The target was the ADF-H domain of twinfilin from Aedes aegypti.

Target sequence: QTGIKANAELLKFFGKCKDGKTRVLKVSIENEELALVDHKAVKKDWEKDYDALVKPLVEDDVPCYILYRLDYKIPTGYAWLLLSWVPEAATVRQKMLYASTKATLKLEFGSSNIKEEINATTKEETTLKGYQKHKI

Starting minibinder sequence: SRSKAEQVRDLNNFYMSVKKEFLRLVQSNLDRGDMDDLERIIRLFIGFAGEFFQEMIDVLERQ

All structures and binding effects here were computed, and confirming them would take experiments.

The first variant made the replacement V18W in the binder's first helix, where valine rested against the target's Val92 and Met96. Predicted affinity fell sharply, so the starting design remained the baseline. No reliable bound arrangement emerged, probably because tryptophan was too bulky for the space.

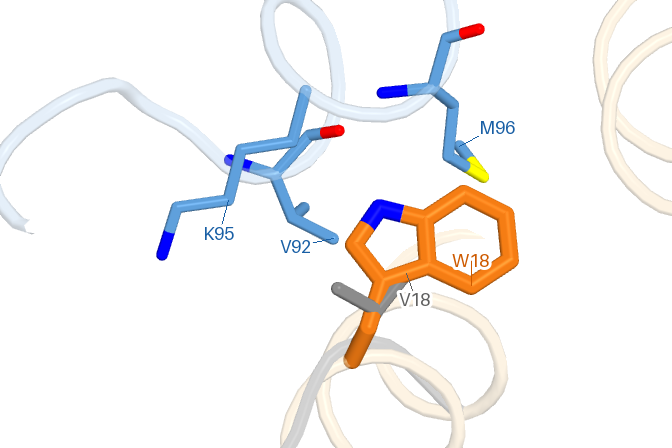
V18W overlaid on the baseline pose near target Val92, Lys95 and Met96, with the old side chain gray, the new one orange and target residues blue. Only one of the repeated predictions is pictured each time, with dashes for its possible hydrogen bonds; some don't hold up in repeat predictions, and the text doesn't count them.

On the binder's second helix, D37Y replaced an aspartate that formed a salt bridge with target Arg93. This brought a steep fall in predicted affinity. The binder could not be placed with confidence, suggesting that a large neutral ring was a poor substitute for a negative charge beside arginine.

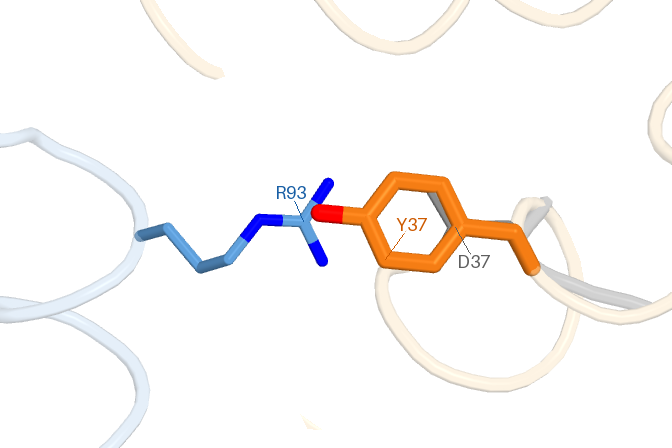
D37Y overlaid on the baseline pose beside target Arg93.

F52I changed a second-helix phenylalanine that had no consistent contact with the target. Predicted affinity rose sharply, and the variant became the baseline. Ile52 made no steady contact either, but binder Leu25 now met target Arg93, and binder Glu55 gained a salt bridge to target Lys102 while approaching the like-charged Glu117. The benefit may have been indirect, through the way the helices settled.

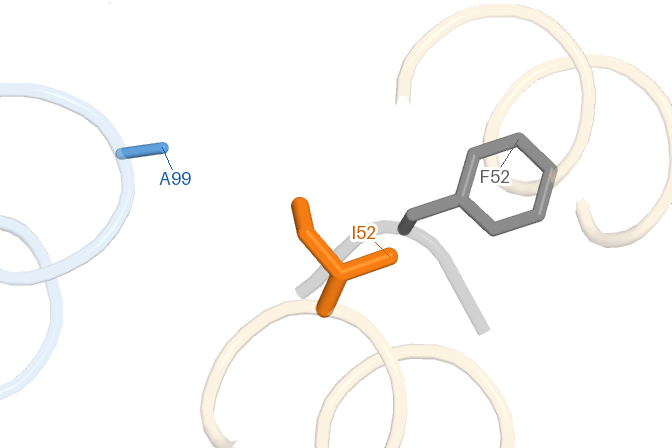
F52I shown with target Ala99.

N29S+F48A altered binder Asn29, which grazed target Arg93, and binder Phe48, which lay against target Met96 and Ala99. Predicted affinity fell far below the baseline, with no convincing complex. Losing the aromatic ring seemed the likelier cause, although the two replacements were not tested separately.

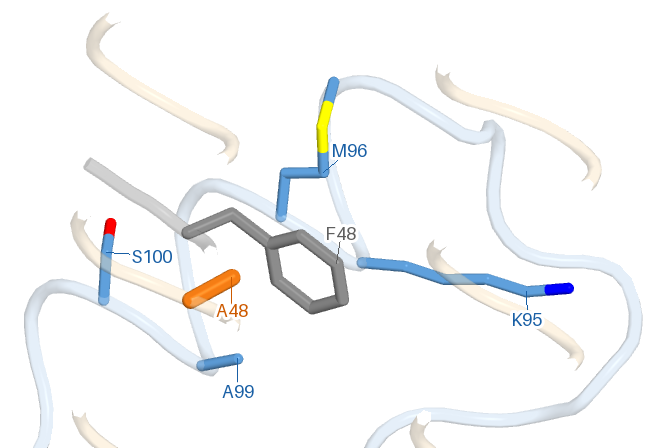
F48A with target Lys95, Met96, Ala99 and Ser100.

I52V trimmed one carbon from binder Ile52, which had no steady target partner. The result was a large fall in predicted affinity. Valine also lacked a partner, and binder Glu55 lost its bridge to target Lys102 and its proximity to Glu117. Since both phenylalanine and valine fared much worse, isoleucine may have had just the shape to support the interface from behind.

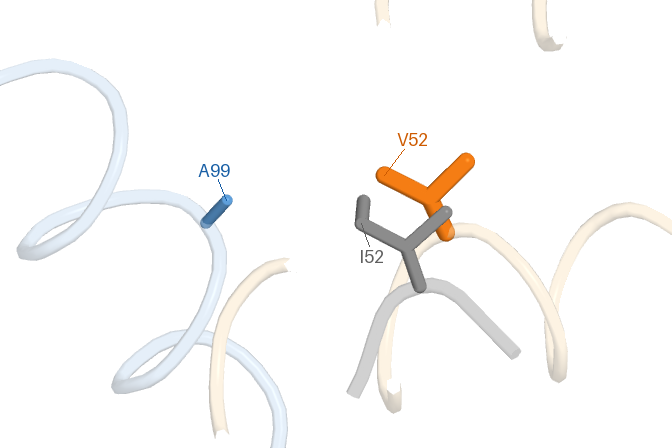
I52V shown with target Ala99.

With F48L, leucine replaced the binder ring that covered target Met96 and Ala99. Predicted affinity fell heavily, and the binding pose became uncertain. Hydrophobic character alone was apparently insufficient here, perhaps because leucine lacks phenylalanine's broad, flat face.

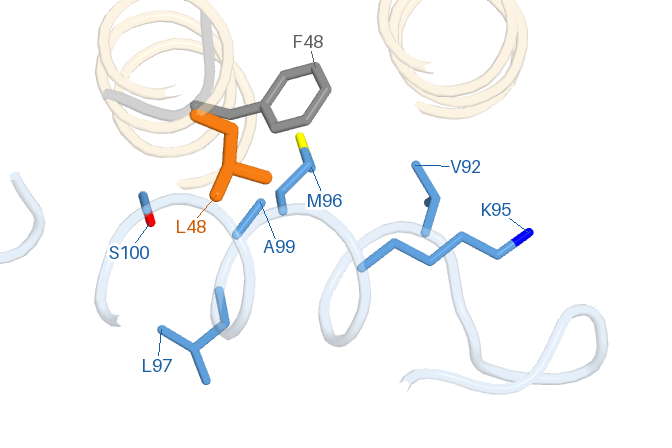
F48L overlaid on the baseline pose among target Val92, Lys95, Met96, Leu97, Ala99 and Ser100.

L25E put an acid in the first helix, where leucine had leaned on target Arg93. Predicted affinity rose, and the replacement was kept. Binder Glu25 formed a salt bridge with Arg93 and touched target Val92, while binder Ile41 gained contacts with Arg93 and Met96. Glutamate likely suited this spot because its carbon stem could meet valine as its charged tip reached arginine.

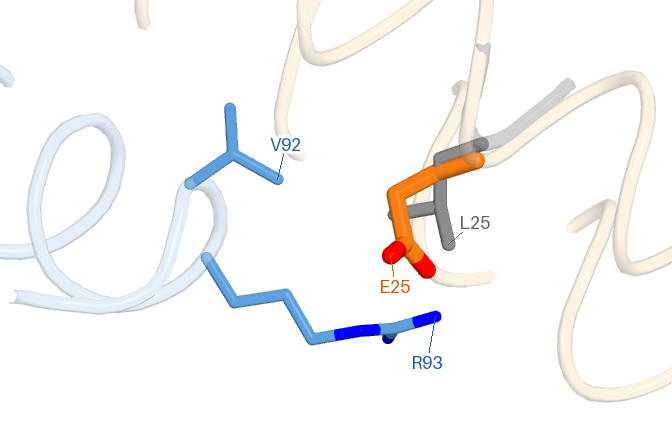
L25E beside target Val92 and Arg93.

Next, I41V shortened the second-helix isoleucine lying against target Arg93 and Met96. Predicted affinity was essentially unchanged, and the baseline kept isoleucine. Valine retained only the Arg93 contact, implying that reaching Met96 from this position mattered little.

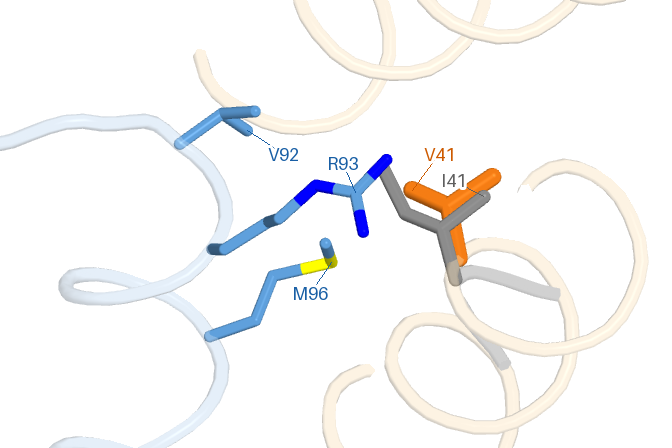
I41V with target Val92, Arg93 and Met96.

F45L+F48I exchanged two binder rings that both touched target Met96, with Phe48 also reaching Ala99. A steep fall in predicted affinity followed, and no dependable pose was found. This fitted the earlier losses at position 48, but left the effect of F45L unknown.

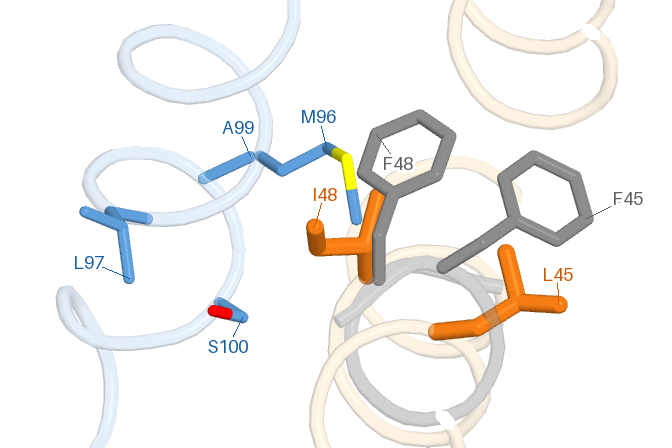
F45L+F48I with target Met96, Leu97, Ala99 and Ser100.

F48T placed a small polar residue where the binder's phenylalanine met target Met96 and Ala99. Again predicted affinity fell sharply, leaving the binder's placement unresolved. Like leucine, threonine probably could not cover the surface that the ring had.

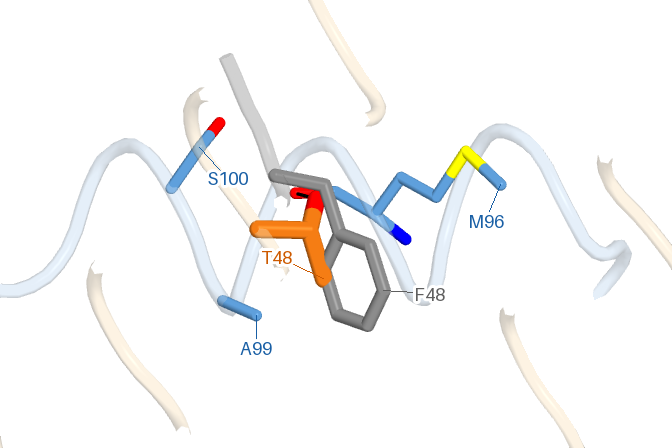
F48T near target Met96, Ala99 and Ser100.

In F22K+D37E, the binder gave up a phenylalanine that brushed target Val92 and Met96, and the aspartate paired with target Arg93. Together the replacements made predicted affinity fall a long way, and no credible complex formed in the model. A lysine charge beside hydrophobic residues was a plausible cause, though the longer acid could also have contributed.

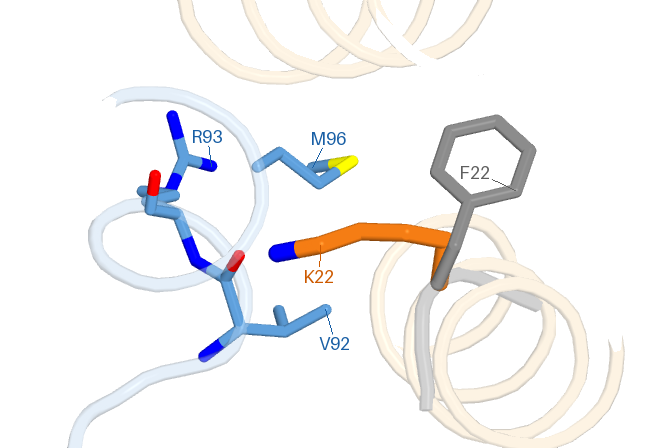
F22K overlaid on the baseline pose near target Val92, Arg93 and Met96.

F14V+E25A shrank two first-helix residues: Phe14, then touching target Ala99, and Glu25, which met target Val92 and bridged to Arg93. Predicted affinity fell steeply. The pose was uncertain, possibly because packing and charge pairing were removed at once.

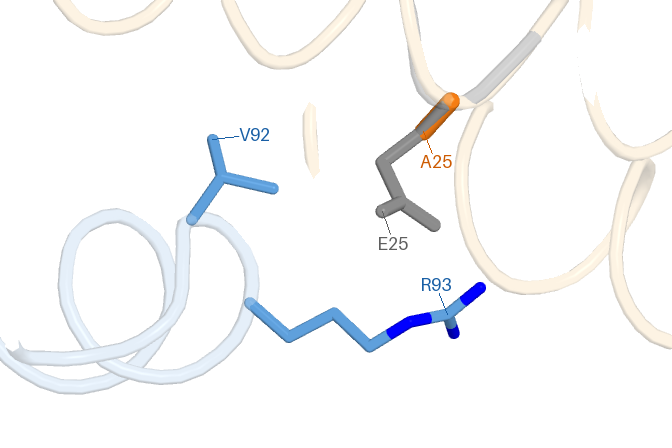
E25A overlaid on the baseline pose beside target Val92 and Arg93.

G47I added a side chain at a second-helix glycine that only skimmed target Ser100. A rise in predicted affinity made this the new baseline. Ile47 reached the target's Gln1 and Thr2, although binder Glu25 lost its bridge to Arg93. The added packing probably helped, and replacing flexible glycine may also have steadied the helix.

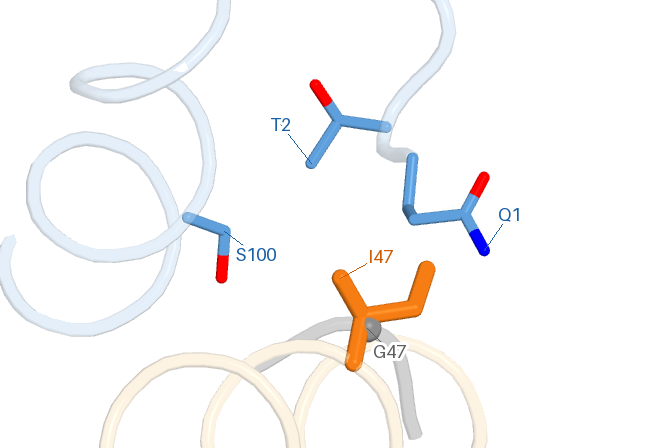
G47I with target Gln1, Thr2 and Ser100.

F14V then appeared alone, removing the binder ring next to target Ala99. Predicted affinity fell. Valine made no lasting target contact, presumably being too short, and a contact gained between binder Phe22 and target Met96 apparently did not compensate.

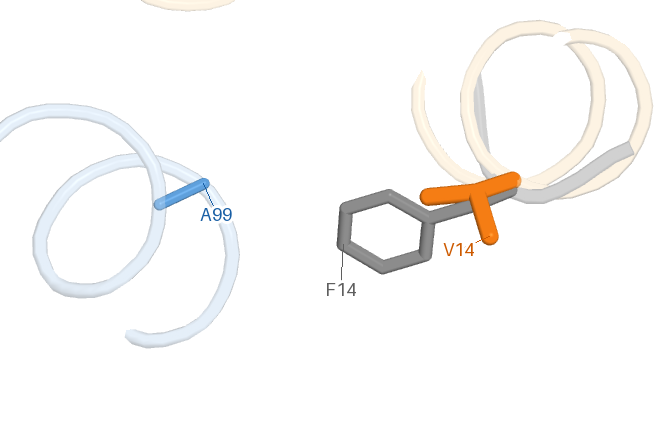
F14V shown with target Ala99.

F14E swapped the same phenylalanine, still against target Ala99, for glutamate. Here too predicted affinity fell. Glu14 scarcely reached Ala99, while binder Phe22 again settled on target Met96. Both results suggested that a large hydrophobic side chain served position 14 better.

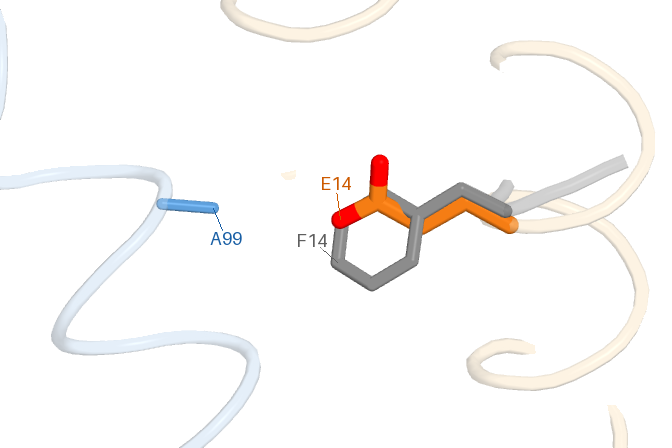
F14E shown with target Ala99.

D37E+E51A changed binder Asp37, by now without a steady target contact, and binder Glu51, which rested on target Ser100. Predicted affinity rose, and both replacements entered the baseline. Glu37 formed a salt bridge with target Arg93, while Ala51 lightly touched target Ala99 and Ser100. Target Met96 gained binder Phe22 as a partner and lost Ile41. The longer acid's reach may have helped, as may the smaller residue at 51, but neither could be credited alone.

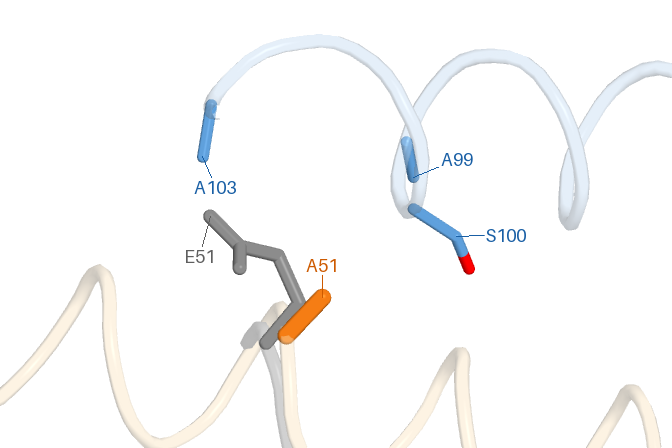
E51A with target Ala99, Ser100 and Ala103.

E21Q+F48L neutralized binder Glu21, which lay against target Val92 and Lys95 and formed a salt bridge with the latter. It also replaced binder Phe48, which covered target Met96 and Ala99 and had a backbone hydrogen bond with Ser100. Predicted affinity fell sharply, with no trustworthy pose. F48L alone had done the same earlier, so the value of the charge at 21 remained unclear.

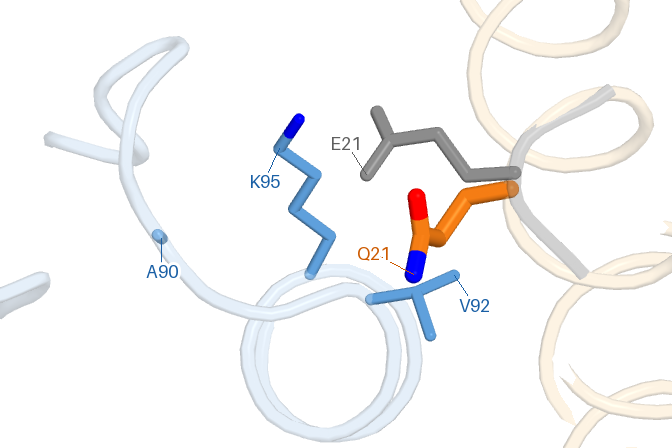
E21Q overlaid on the baseline pose near target Ala90, Val92 and Lys95.

The best design overall carried L25E+D37E+G47I+E51A+F52I. Its predicted affinity stood far above that of the start, and its interface was modelled with confidence.

Final sequence: SRSKAEQVRDLNNFYMSVKKEFLREVQSNLDRGDMDELERIIRLFIIFAGAIFQEMIDVLERQ

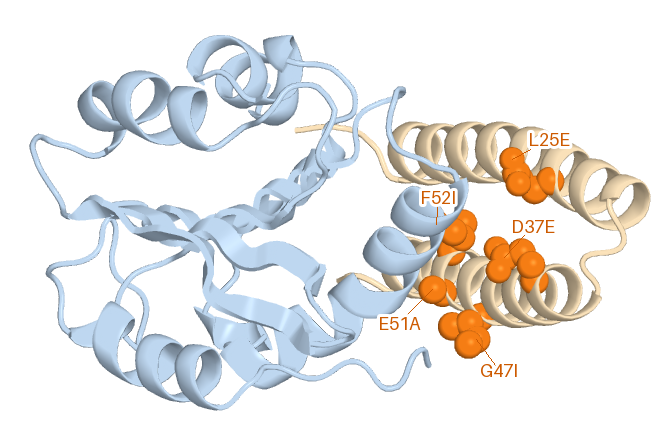
The final complex, with the target pale blue, the binder pale orange and side chains that differ from the start as orange spheres.

The predictions favored a binder that covered the target helix around Met96 with hydrophobic side chains, supplied by Val18, Phe22, Leu44, Phe45 and Phe48. The case for phenylalanine at 48 was strongest, since every variant lacking it fared far worse. Elsewhere on the binder, they preferred compact valine at 18, phenylalanine at 14, isoleucine at 47 to reach target Gln1 and Thr2, and isoleucine at 52, apparently as indirect support.

Around that core, the favored design set acids against the target's basic residues: binder Glu21 with Lys95, Glu37 with Arg93 and Glu55 with Lys102. Glutamate also outperformed leucine at binder position 25, although its salt bridge did not persist. The predictions argued against bulky rings at 18 or 37, smaller residues at 14, 48 or 52 and, less certainly, a positive charge at 22.